User: The target is a bacterial type II toxin-antitoxin system RelE/ParE family toxin: MSLAFKSGWKLFIKRRAAEDLNSLPKSVQKRIIEKMRFFISQDDPVKFAKKLKRPKRGQYRFRIGDHRVIFDVGQGKEIIILKIAKRDEIYR

The starting design is a 64-residue minibinder: MSEIFRQYYYNLTFMAMLAESFDEARRLIRQAKSANPGDPEMQRASDLVLREVDRAEEEARRRQ

Here is the predicted structure of the unmutated complex.
């Protein structure tokens, strides 16, 4: 059974996305973490996301300043973070 | 360091950073540890991240 936050949502981060996060300036990392903390605490975090037109790159994105957090929604209230990039770099 | 250990480490670390408090971070990590008693890679990753949470708390207290 996966870890669940108080909201009942589970969160996983793929290696690529963890590397993306770690490559960002510390202040940007802090901002992303703060926003993600807010989203995952909500009853439905997906309400704060936009659905992507081309799902092979991911189903959804959170917008955090100039950055986007690309994720899929798994079974049973599960967010799987796939990629973190600047808005004009998310298509690469 | 094994690929499985690395995956556990990244996920536990990320979840700890998203926790609202150091106590919540430890709760989440201990929950993962207790749910996987026969998985030595989870045990090792959980123990490591718990130590990192303790260090982060000490650093935060020093800055106050």

How does it sit on the target?

Expert: Mainly through helix 1. Binder F14 nestles among target L11, I13, L21, I33 and I81, while binder N11 hydrogen-bonds to the backbone of target I13, in a strand. Binder Y10, M17 and L18 lie against the target's helices, and binder helix 2 covers target L3 and F5. All structures and binding outcomes here are computer predictions, not measurements.

User: Verdict on N11->G in the binder?

Expert: Detrimental, by prediction. Asparagine rests on target F12 and bonds to the I13 backbone, whereas the glycine variant finds no reliable placement. Glycine has no side chain for either contact and may also loosen the helix.

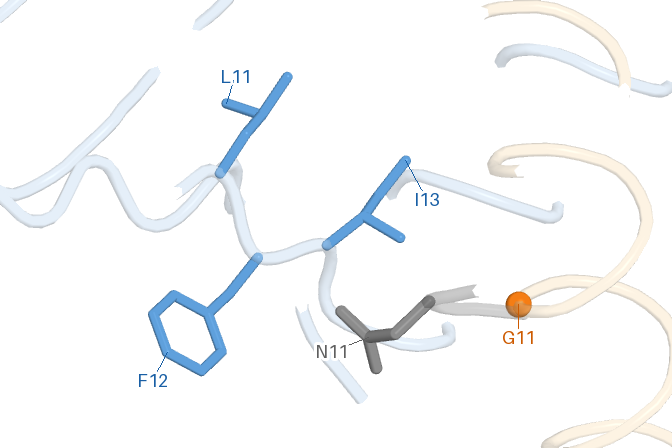
N11->G near target L11, F12 and I13, with the old side chain gray, the new one orange and target residues blue. These views use one predicted model apiece and draw its polar contacts as dashes; the text follows the consensus of the predictions, so the two can differ.

User: True or false: N11->K weakens binding.

Expert: True, predicted binding falls, and again no dependable pose emerges. Lysine can donate hydrogen bonds, but its long, charged side chain probably cannot replace a short amide against the target strand.

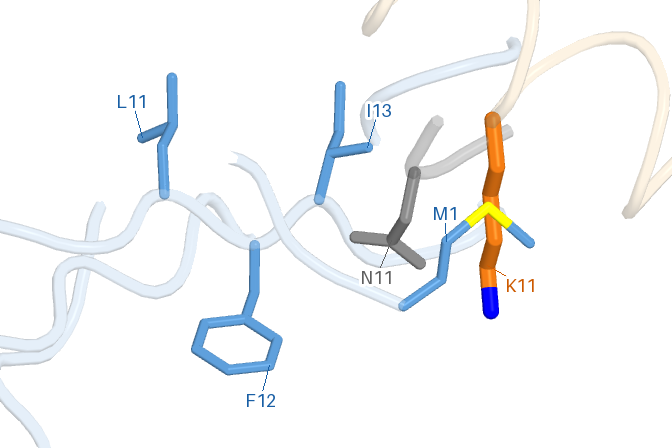
N11->K beside target M1, L11, F12 and I13.

User: Suppose M15->A were introduced. What would happen?

Expert: Binding would likely improve, so this becomes the working design. In helix 1, methionine touches target L3 and F5, and alanine keeps only L3. However, binder L12 now reaches target L3, and binder R27 and Q31 bond to the backbone of target A4. Removing a long, flexible side chain may let that loop settle closer.

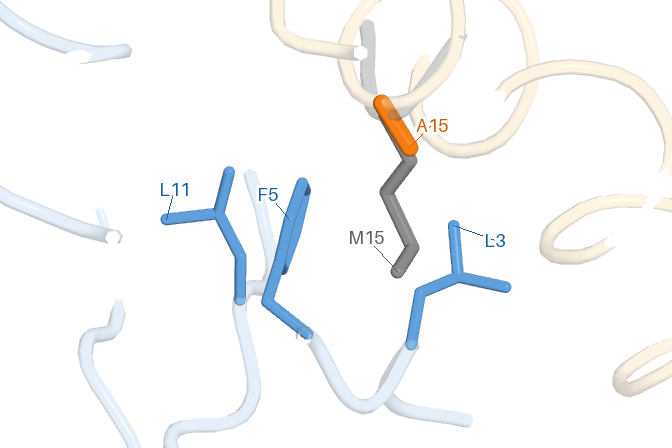
M15->A with target L3, F5 and L11.

User: Does R27->M leave binding unchanged?

Expert: No, predicted binding goes down. Methionine at this helix 2 position makes no lasting target contact, and the bonds from binder R27 and Q31 to target A4 both disappear. A nonpolar side chain cannot supply arginine's hydrogen bond, which plausibly explains the loss.

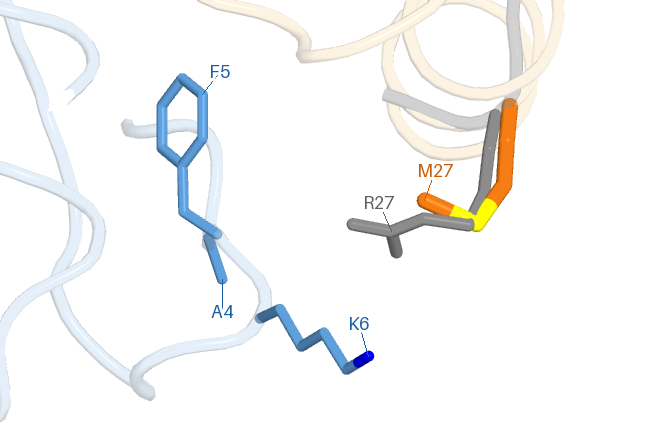
R27->M near target A4, F5 and K6.

User: Assuming the A19->Q variant were built, would it beat the working design?

Expert: Probably not; it is predicted to fall far short. Alanine, in the loop after helix 1, only grazes target R37, yet the variant has no trustworthy pose. That faint contact does not explain so large a loss.

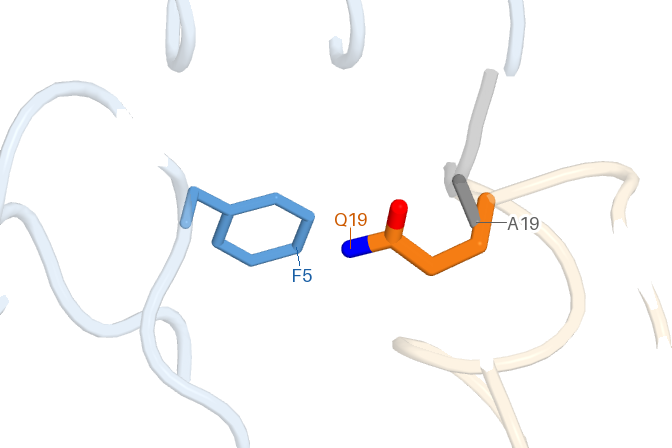
A19->Q near target F5.

User: Verdict on Y10->R with L18->Q?

Expert: Strongly detrimental in the prediction, with no settled pose. Binder Y10 lies on target R15 and A18, and binder L18 on target F5, I33 and M36. Arginine may repel target R15, and glutamine may suit the greasy patch poorly, but their effects cannot be separated.

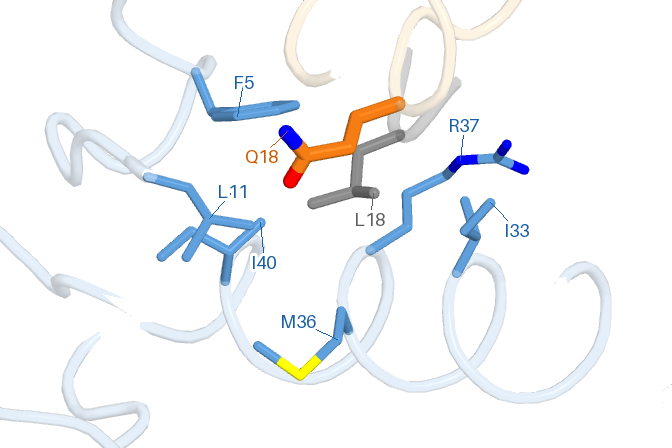
L18->Q among target F5, L11, I33, M36, R37 and I40.

User: True or false: N11->I weakens binding.

Expert: True, it is expected to become much weaker. In the working design, asparagine touches target M1, F12 and I13 and bonds to the I13 backbone. The isoleucine variant cannot be placed reliably, suggesting that hydrophobic bulk is no substitute for that bond.

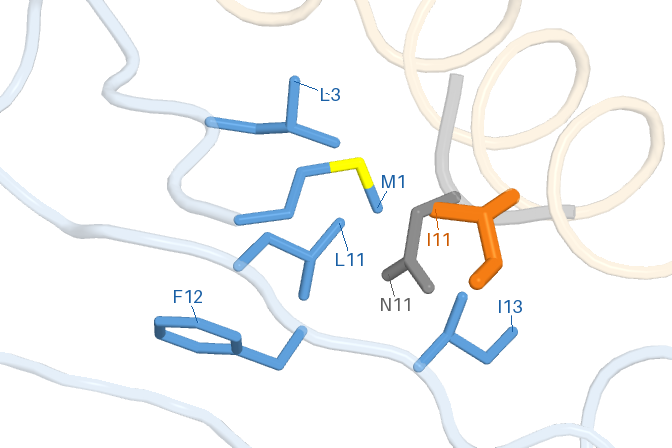
N11->I with target M1, L3, L11, F12 and I13.

User: Suppose F14->M were introduced. How would binding respond?

Expert: It would probably weaken sharply. Phenylalanine fills the hydrophobic pocket between the target's strands and helices, and with methionine no convincing pose remains. The pocket seems to need the broad, rigid ring as well as nonpolar character.

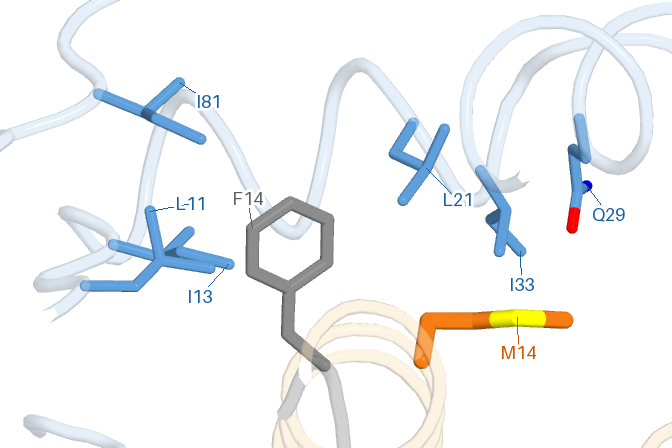
F14->M among target L11, I13, L21, Q29, I33 and I81.

User: Does A15->H leave binding unchanged?

Expert: No, predicted binding goes up, and the working design takes H15. Where alanine touches target L3, histidine meets target F5 and hydrogen-bonds to the backbone of target L11. Its packing and bonding together apparently outweigh the lost links from binder Q7, L12 and R27 to target I13, L3 and A4, respectively.

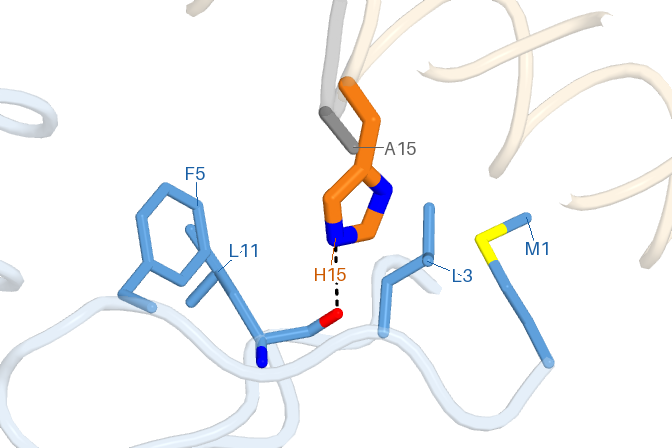
A15->H beside target M1, L3, F5 and L11.

User: Would a variant with R6->K and Q7->N beat the working design?

Expert: Probably not; its computed binding is far weaker. In helix 1, R6 sits near the like charge of target R15, while lysine makes no stable contact. Binder Q7 rests on target F12, but the shorter asparagine merely brushes target R15. Lost reach may matter, though neither mutation is tested alone.

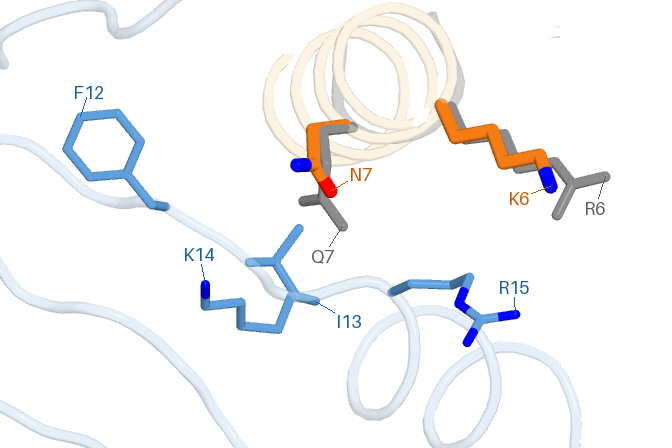
R6->K and Q7->N near target F12, I13, K14 and R15.

User: Verdict on E20->L with A32->V?

Expert: Beneficial, as modelled, and both join the working design. Binder loop position 20 leans on target R37 before and after. In helix 2, valine reaches target M1 and L3, where alanine has no persistent contact in the preceding design. That added hydrophobic packing may help, but the gain belongs to the pair.

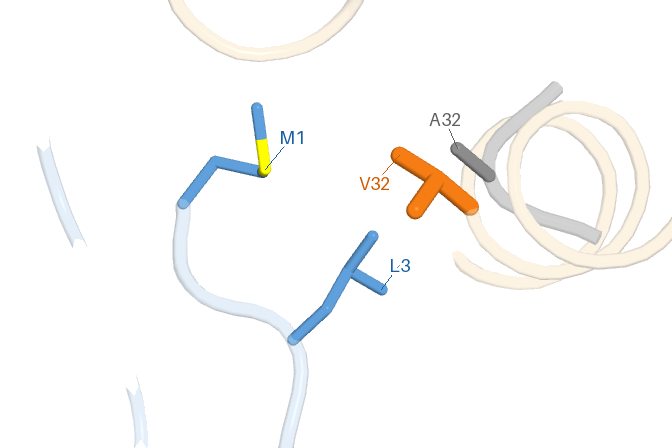
A32->V with target M1 and L3.

User: True or false: N11->T weakens binding.

Expert: True, and the predicted loss is large. Asparagine's contacts with target M1, F12 and I13 give way to an uncertain pose. Threonine is polar, but its short, branched side chain probably cannot reproduce the amide's bond to the strand.

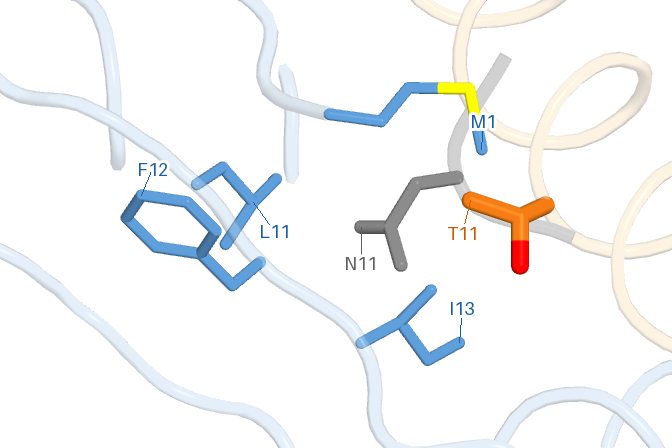
N11->T beside target M1, L11, F12 and I13.

User: Suppose S34->A were introduced. What then?

Expert: Probably little change at all, so S34 stays. Neither residue at this helix 2 position holds a target contact. Binder Y8 and M42 lose touch with target M1, at no evident cost.

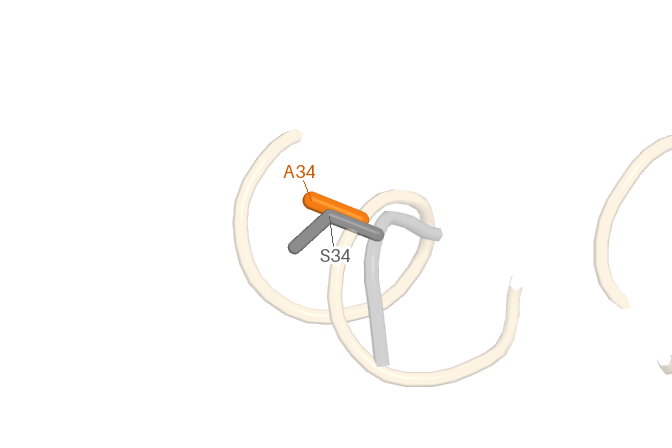
S34->A, with no target residue close enough to draw.

User: Does H15->N leave binding unchanged?

Expert: No, predicted binding drops steeply. Histidine now touches target L3 and F5 and bonds to the L11 backbone. Asparagine keeps F5 and the bond but loses L3, while binder L18 gains contact with target F5 and L11. The bond alone appears insufficient, so the ring's shape probably matters.

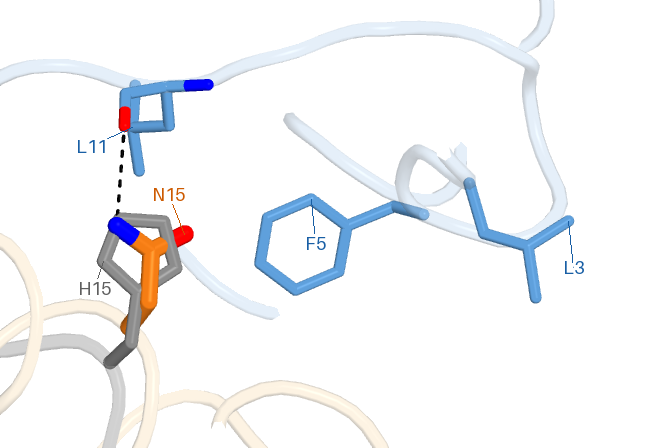
H15->N with target L3, F5 and L11.

User: Assuming the L48->V variant were built, would it bind better?

Expert: Probably not; the two are predicted to be even, and L48 stays. This helix 3 position has no regular target contact with either side chain. Packing of binder Y8 on target M1 and binder N11 on target I13 lapses without apparent penalty.

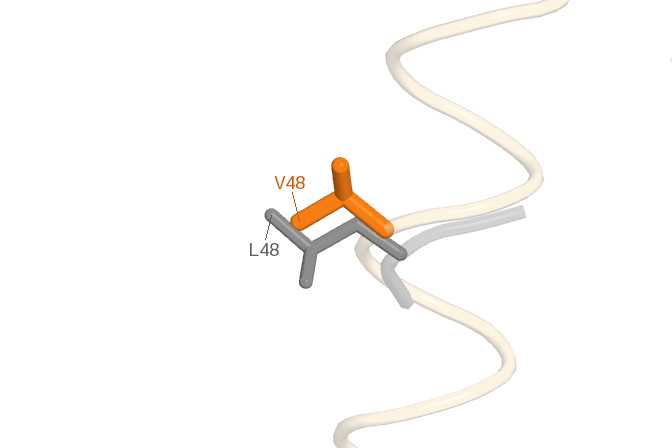
L48->V, with no target residue near enough to show.

User: Verdict on M17->K?

Expert: Neutral, by prediction, so M17 remains. Both residues lie against target I33 from helix 1 and bond through their backbone to target R37, though binder Y8 loses target M1. Lysine's hydrocarbon stem can probably stand in for methionine.

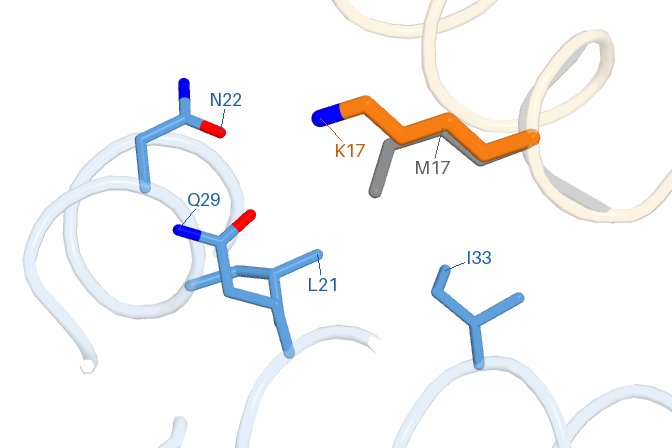
M17->K near target L21, N22, Q29 and I33.

User: True or false: Q7->V with H15->I weakens binding.

Expert: True, modelled binding is far weaker, with no credible pose. Binder Q7 bonds to the backbone of target I13 and R15, and binder H15 to that of target L11. Neither new side chain can hydrogen-bond, a plausible cause, although each mutation's share is unknown.

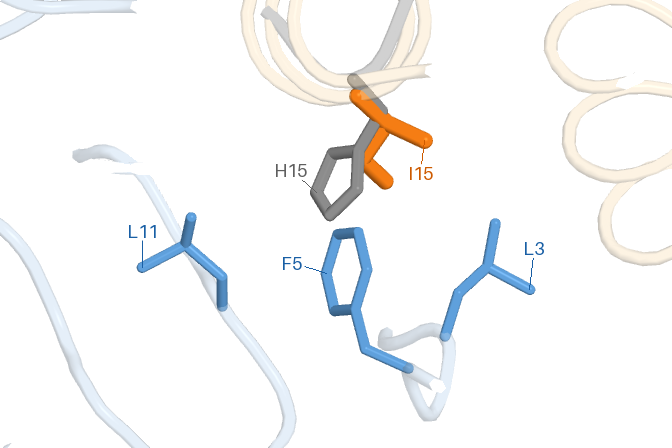
H15->I beside target L3, F5 and L11.

User: Suppose R6->Q were introduced. What would happen?

Expert: Predicted binding barely shifts, and R6 is retained. Arginine has no consistent contact here, whereas glutamine hydrogen-bonds to target R15. Lost packing of binder Y8 on target M1 and binder N11 on target I13 may offset that gain.

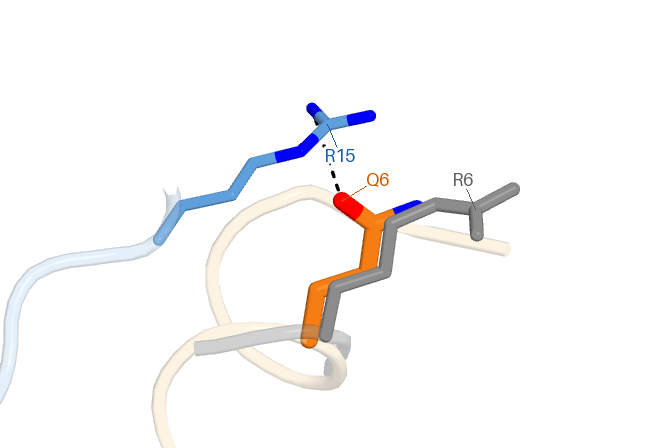
R6->Q with target R15.

User: Which design comes out best, and what does this target want?

Expert: The best carries M15->H, E20->L and A32->V, and is predicted to bind far better than the start, with a confidently modelled interface: MSEIFRQYYYNLTFHAMLALSFDEARRLIRQVKSANPGDPEMQRASDLVLREVDRAEEEARRRQ

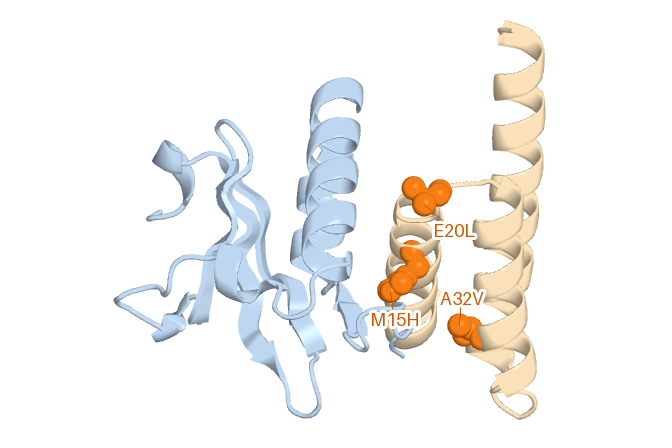
The final complex, with the target pale blue, the binder pale orange and side chains that differ from the start as orange spheres.

The predictions favor a helix that combines hydrophobic packing with hydrogen bonds to the target's backbone. On the binder, that means aromatic F14 in the pocket, the N11 amide at target I13, and the H15 ring against target L3 and F5, bonding to target L11. Binder Q7, with its long amide, aromatic Y10 and hydrophobic L18 also look worth keeping, though they change only in pairs. Nonpolar L20 and V32 are favored together, meeting target R37 and the target's N-terminal loop.

Binder positions 6, 17, 34 and 48 tolerate the single mutations tried. The predictions argue against replacing binder N11, giving up the rings at 14 and 15, or putting glutamine at 19, and against methionine at 27 where arginine bonds to the target.